The target is the bacterial endoribonuclease YbeY, or possibly one domain of it: MLVEIINQQRTEKIAKKEWKEFALSVLQALSLEQVETTIVFVGDRKIKALNKEFRNINKPTDVLSFSYQTTETTANNEPIEEKLYAHLASFAGNYLGDVVISTQTAVVYAKKLGLTFNEEIKVLILHGLLHLCGYDHERDNGEMDELEQKLRKQLLGFTTLNIPSDS

We start from this 87-residue minibinder: NKEYDKIEKKAMKYIEELREIRKSGLGIKLRFLILKIIEKMKLLAAIIVGDKKGDPKLVKKAKKLYKKIKKLMKELLKGVEEQKKKQ

Computed backbone of the complex, before any changes:
């Protein structure tokens, strides 16, 4: 497992080592031992631009997830062997994708929810990693919400205080 | 479908270019441009897998996606060259 942290903002101090270790604990709890991912910290201006460019939403958000993985399967739950799909899967390899977090939005939501900044960032890392793994609370039957609450309790010691935005 | 085969060959060549570009250290702007290209590649692949017969409407959509990928690849390659000149 490999987690890289990229800091592209200077408004908040980041706990690079602690948050890398937390992200690794999430991946281990998901039984994802041979994967790589990157967590990028930005400000509201940058994440707003990304949200507009990739999601057509001209607003800041707390977290965005950008998966490299192709999760499409045949009706028999087997990998699709089509040429372009196979080439994309080979390109991605073990790389899950990027989780992008706005520290400015995270500070605001931490205060609103009665969490420390550190706790809110961990909530966003967890949420973002679940999206990289293909979970989607907008299109499922509650499976992501159930898993997220379980992992919050297991890894952070609390449940249900924050519903991060993600597209 | 002959149009899908043509598009697939070109898209796979772009993926090989992305593989080489990813090996070099990239600024954050170019990193996100690659992500945008990958998202459109996934959409293109999904159309081709789902429409082996070549419905004219879906072939037209695939061509539009490929043109966007091509434009983004040109922007990416230009940005990579500019980054190298600043180093």
């Amino acid at each position: 497992m490999l987690v890289e942290i990229i800091n592209q903002q200077r408004t908040e101090k980041i706990a690079k080592k602690e948050w890398k270790e937390f992200a690794l604990s999430v991946l281990q709890a998901l039984s994802l031992e041979q994967v790589e991912t990157t967590i990028v910290f930005v400000g509201d201006r940058k994440i707003k631009a990304l949200n507009k460019e990739f999601r057509n939403i001209n607003k800041p958000t707390d977290v965005l997830s950008f998966s490299y993985q192709t999760t499409e399967t045949t009706a028999n739950n087997e990998p699709i062997e089509e040429k372009l799909y196979a080439h994309l899967a080979s390109f991605a390899g073990n790389y899950l994708g990027d989780v992008v977090i706005s520290t400015q939005t995270a500070v605001v939501y931490a205060k609103k929810l009665g969490l420390t900044f550190n706790e809110e960032i961990k909530v966003l890392i967890l949420h973002g990693l679940l999206h990289l793994c293909g979970y989607d609370h907008e299109r499922d039957n509650g499976e992501m919400d159930e898993l997220e609450q379980k992992l919050r309790k297991q890894l952070l010691g609390f449940t249900t205080l924050n519903i991060p935005s993600d597209s | 479908n002959k149009e899908y085969d043509k598009i697939e060959k070109k898209a796979m060549k772009y993926i090989e270019e992305l593989r080489e570009i990813r090996k070099s250290g990239l600024g954050i702007k170019l990193r996100f441009l690659i992500l945008k290209i990958i998202e459109k590649m996934k959409l293109l692949a999904a159309i081709i897998v789902g429409d082996k017969k070549g419905d004219p409407k879906l072939v037209k959509k695939a061509k539009k996606l490929y043109k966007k990928i091509k434009k983004l690849m040109k922007e990416l390659l230009k940005g990579v060259e500019e980054q190298k000149k600043k180093q």

Two binder helices cover the site. The first lies along a helical stretch of the target bearing Leu84, His87, Leu88 and Phe91. The second runs from the target's strands, near Thr38 and Asp98, past Glu53, Phe54, Phe66 and Tyr68, to Tyr85. Every structure and outcome here is computed, and nothing has been measured.

We begin with Ile28Thr + Ala45Phe, which is predicted to diminish binding. Thr28 makes a hydrogen bond to the target's Gln8 but gives up the isoleucine's contact with Val40. Ala45 sits against the target's Leu84 and Tyr85, whereas Phe45 meets His87, and the binder shifts. The ring may be too large for the alanine's place.

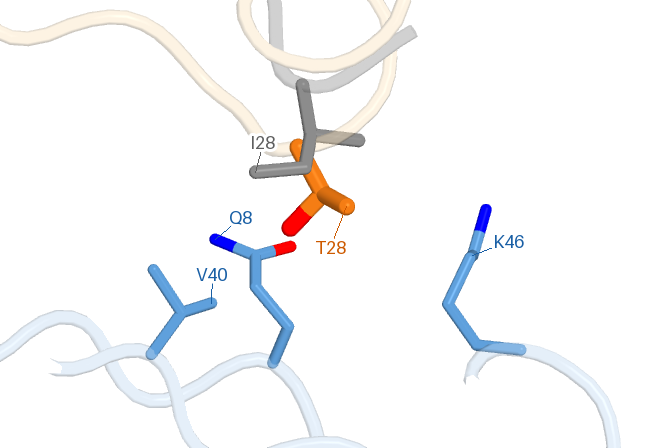
Ile28Thr near the target's Gln8, Val40 and Lys46, with the old side chain gray, the new one orange and target residues blue. These views use one predicted model apiece and draw its polar contacts as dashes; a bond that most other predictions lack is treated as absent in the text.

Glu8Tyr + Ala45Gly + Lys52Arg scores below the starting design. Tyr8 escapes a like charge, the target's Glu82, but loses a hydrogen bond to the Leu84 backbone. Arg52 moves its salt bridge from the target's Glu82 to Glu78. Gly45 hardly reaches Leu84 and Tyr85, and glycine also tends to loosen a helix.

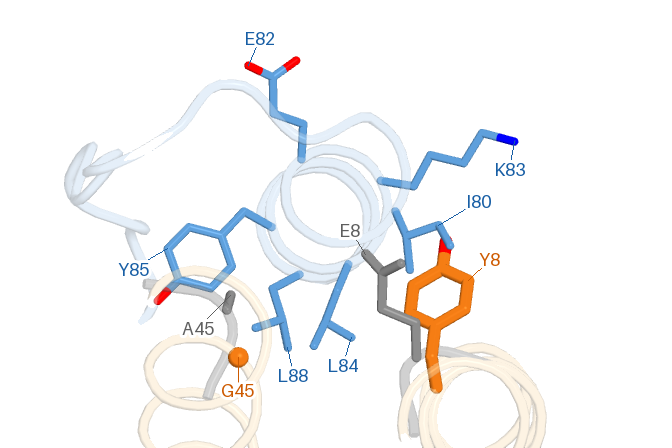
Glu8Tyr and Ala45Gly beside the target's Ile80, Glu82, Leu84 and Tyr85.

With Glu8Lys + Phe32Arg, predicted binding is essentially unchanged, so we keep the starting design. Lys8 pairs with the target's Glu82 but loses the backbone bond to Leu84. Arg32 retains the target's Leu50, leaves Val100, and adds Phe54 and a salt bridge to Glu53. Gains and losses may cancel.

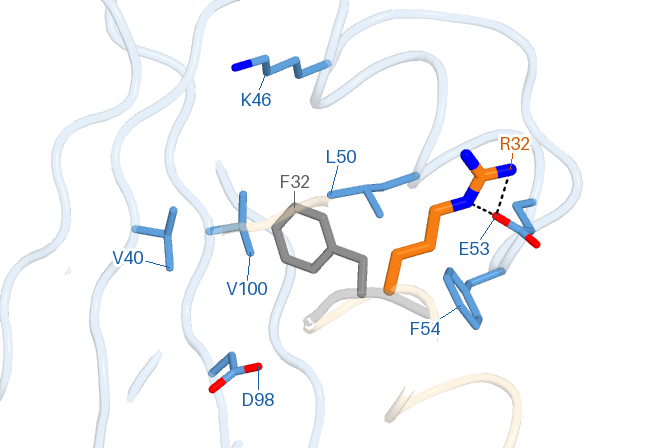
Phe32Arg among the target's Leu50, Glu53, Phe54 and Val100.

Glu8Lys + Arg22His + Arg31Ala is a far poorer predicted binder. The model cannot place it reliably, so we have only the old contacts. Arg22 bonds to the backbone of the target's Phe91, and Arg31 to Thr38, Tyr95 and Asp98. Since Lys8 was just tolerated, losing one or both arginines is the likelier cause.

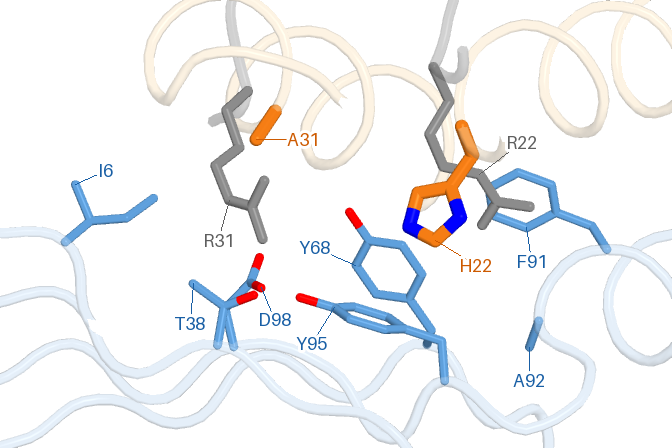
Arg22His and Arg31Ala with the target's Thr38, Phe91, Tyr95 and Asp98.

Glu16Leu + Arg22Ile is predicted to diminish binding sharply. Both replacements exchange a hydrogen bond for nonpolar contact. Leu16 still touches the target's His87, and Ile22 lies against Tyr68 and Phe91, but neither side chain can bond to them. Perhaps the added contact cannot make up for that.

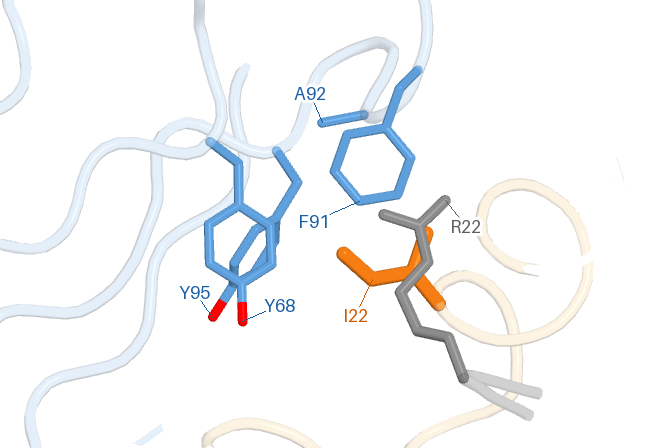
Arg22Ile beside the target's Tyr68 and Phe91.

Lys36Arg + Ile38Val + Met41Leu is predicted to boost binding and becomes the running best. Arg36 preserves the salt bridge to the target's Glu53, Leu41 stays against Leu88, and the smaller Val38 touches Tyr68 as well as Phe91. Elsewhere, the binder's Lys40 pairs with Glu53 and its Arg31 with Glu4, although Arg22 lets go of Phe91. These conservative replacements may seat the helix better, but we cannot separate their effects.

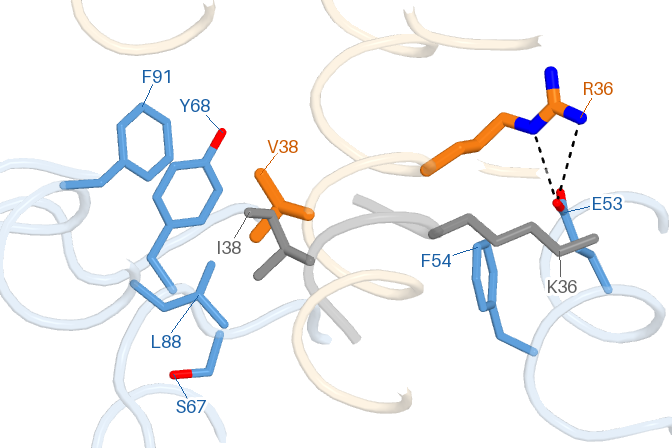
Lys36Arg and Ile38Val with the target's Glu53, Phe54, Tyr68 and Phe91.

Phe32Gln + Lys42Arg scores far below the new running best. Gln32 keeps the target's Leu50, leaves Lys46, and reaches Phe54 and Glu53. Arg42 lies along the target's Thr70, Glu72 and Leu88, without the lysine's hydrogen bond to the Ser67 backbone. Position 32 has already accepted arginine, which casts some suspicion on that lost bond.

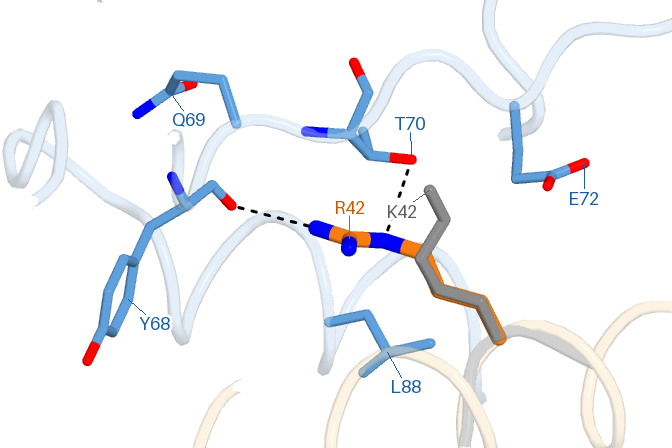
Lys42Arg near the target's Thr70, Glu72 and Leu88, with the old binder superimposed on the new pose.

Next, Arg31Gln + Ile34Leu + Lys42Met is a much poorer predicted binder. Gln31, shorter and uncharged, loses the salt bridge to the target's Glu4 and the hydrogen bond to Thr38. Met42 rests on the target's Tyr68 but has no donor to offer Ser67. Position 34 is marginal before and after, so the missing polar links probably matter more.

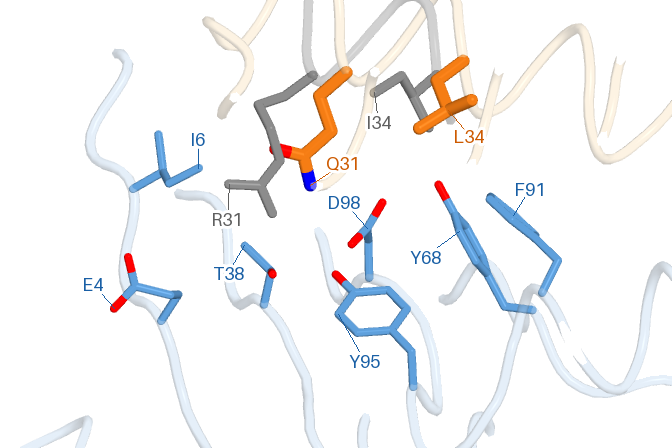
Arg31Gln and Ile34Leu with the target's Glu4, Thr38, Tyr68 and Phe91.

For Ala11Gln + Glu39Ile, the prediction is greatly diminished binding. Gln11 touches the target's Leu84 as alanine does, though the neighboring Glu8 loses its bond to that residue's backbone. Glu39 spans the target's Phe54 and Phe66, while the shorter, branched Ile39 reaches only Phe54. Lost reach may contribute, but these modest changes do not fully explain the drop.

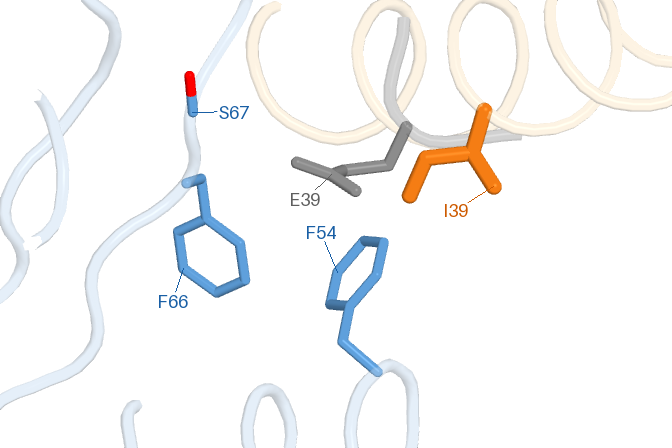
Glu39Ile beside the target's Phe54, Phe66 and Ser67.

Leu35Ile + Arg36Glu scores below the running best. Ile35 meets the same target residues as leucine, Phe66 and Asp98. Glu36, however, puts a negative charge beside the target's Glu53, where there was a salt bridge. Repulsion is the natural reading.

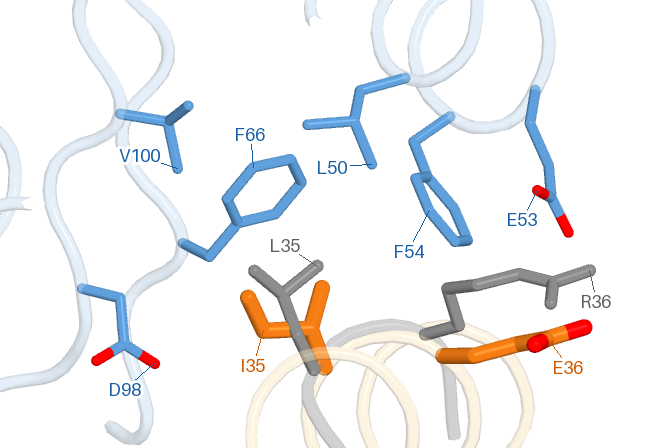
Leu35Ile and Arg36Glu with the target's Glu53, Phe54, Phe66 and Asp98.

Arg19Lys + Lys42Gln scores about level with the running best and is not kept. Lys19 stays on the target's Phe91 and bonds to Ser90. Gln42 preserves the hydrogen bond to the target's Ser67 backbone, which arginine and methionine both lost. That suggests position 42 needs a well-placed donor more than a charge.

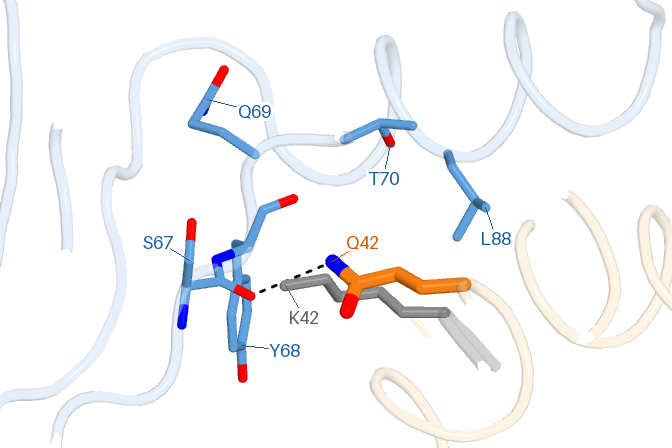
Lys42Gln beside the target's Ser67, Tyr68 and Gln69.

Met12Lys + Leu41Met + Ala45Ile is predicted to diminish binding substantially. Lys12 brings a charge alongside the target's Leu84 and His87 and loses contact with Lys83. Met41 restores the original residue against Leu88. Ile45 adds the target's Leu88 to its neighbors, yet the binder's Glu8 and Ala11 lose their links to Leu84. Extra bulk at 45 may be prying the helices off this patch.

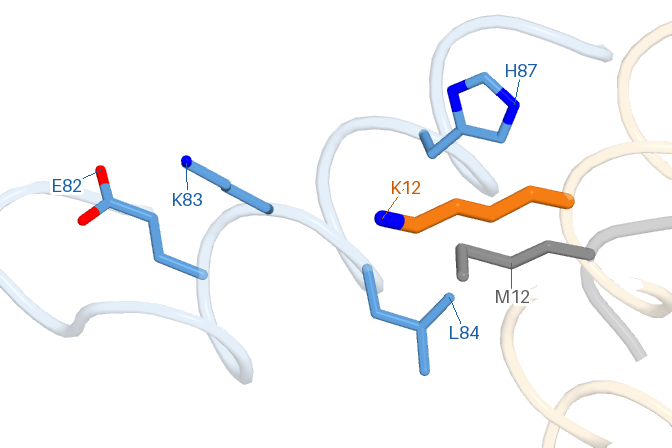
Met12Lys beside the target's Lys83, Leu84 and His87.

Met12Val + Leu35Met is a better predicted binder, and we carry both replacements forward. Val12 remains nonpolar and keeps the target's Lys83 and His87, though not Leu84. Met35 holds Phe66 and Asp98 and extends to the target's Leu50, which the binder's Arg36 now touches too. A longer, flexible chain may fill this space better, although the valine could equally contribute.

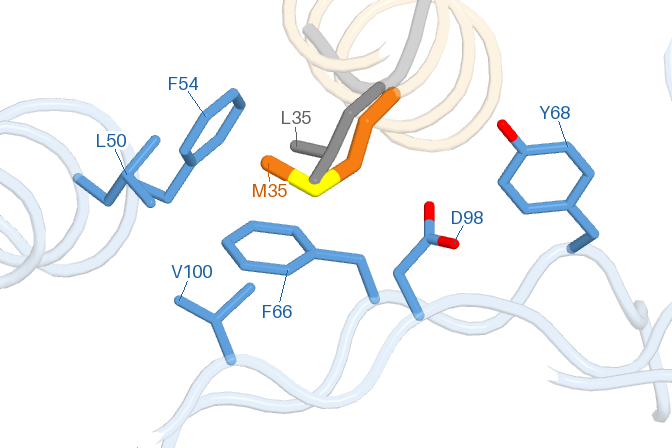
Leu35Met among the target's Leu50, Phe66 and Asp98.

Lys23Ile + Arg31Met scores below that design. Ile23 gains contact with the target's Tyr68 and Phe91, where lysine was peripheral. Met31 lies against the target's Ile6 and Thr38 but gives up the salt bridge to Glu4 and the hydrogen bond to Thr38. As with alanine and glutamine, the arginine's polar links appear hard to replace.

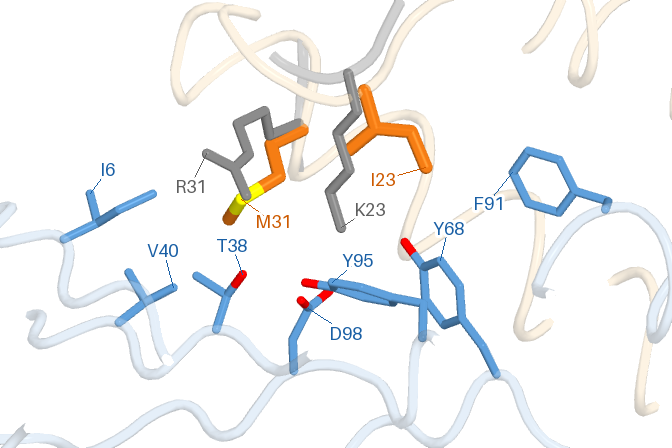
Arg31Met and Lys23Ile with the target's Ile6, Thr38, Tyr68 and Phe91.

Arg19Met + Glu39Met is predicted to boost binding and becomes the running best. Met19 trades hydrogen bonds with the target's His87 and Ser90 for close contact with Ser90 and Phe91. Met39 keeps the target's Phe54 and Phe66 and adds Ser67 and Tyr68. It has the reach isoleucine lacked without glutamate's charge, which plausibly suits these aromatic surroundings, though the two replacements share the credit.

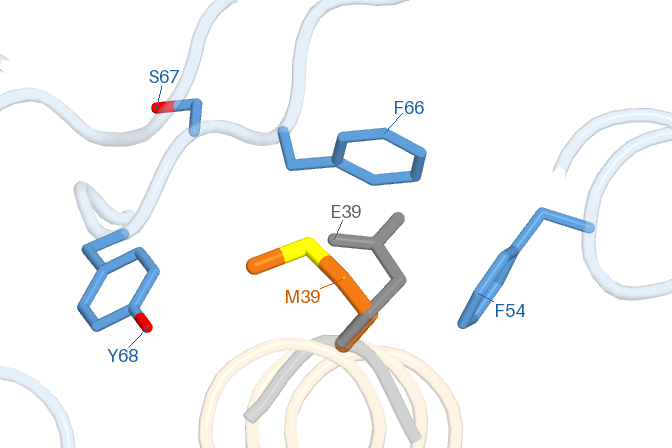
Glu39Met with the target's Phe54, Phe66, Ser67 and Tyr68.

That design is the best overall. It carries Met12Val + Arg19Met + Leu35Met + Lys36Arg + Ile38Val + Glu39Met + Met41Leu and scores far above the start, with a confidently predicted interface.

Its sequence is: NKEYDKIEKKAVKYIEELMEIRKSGLGIKLRFLIMRIVMKLKLLAAIIVGDKKGDPKLVKKAKKLYKKIKKLMKELLKGVEEQKKKQ

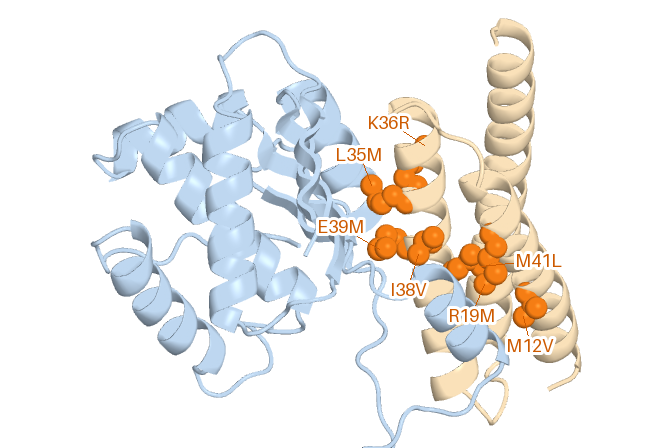
The final complex, with the target pale blue, the binder pale orange and the side chains that differ from the start as orange spheres.

So what does YbeY want from a binder? Bearing in mind that replacements always came in groups, the predictions favor a nonpolar center held by a few polar links. Long, flexible methionines at binder positions 35 and 39 suit the target's Phe54, Phe66 and Tyr68. Val12, Ile15, Leu18, Met19, Val38 and Leu41 cover the target's helix from Lys83 to Phe91, and a small alanine at 45 fits against Leu84 and Tyr85.

Around that center, the predictions favor Arg31 for the target's Glu4 and Thr38, a positive charge at 36 for Glu53, and lysine or glutamine at 42 for the Ser67 backbone. More tentatively, they favor keeping Arg22 near the target's Phe91. They argue against removing those polar links, enlarging or shrinking Ala45, or placing an acid at 36, and less firmly against lysine at 12 or isoleucine at 39.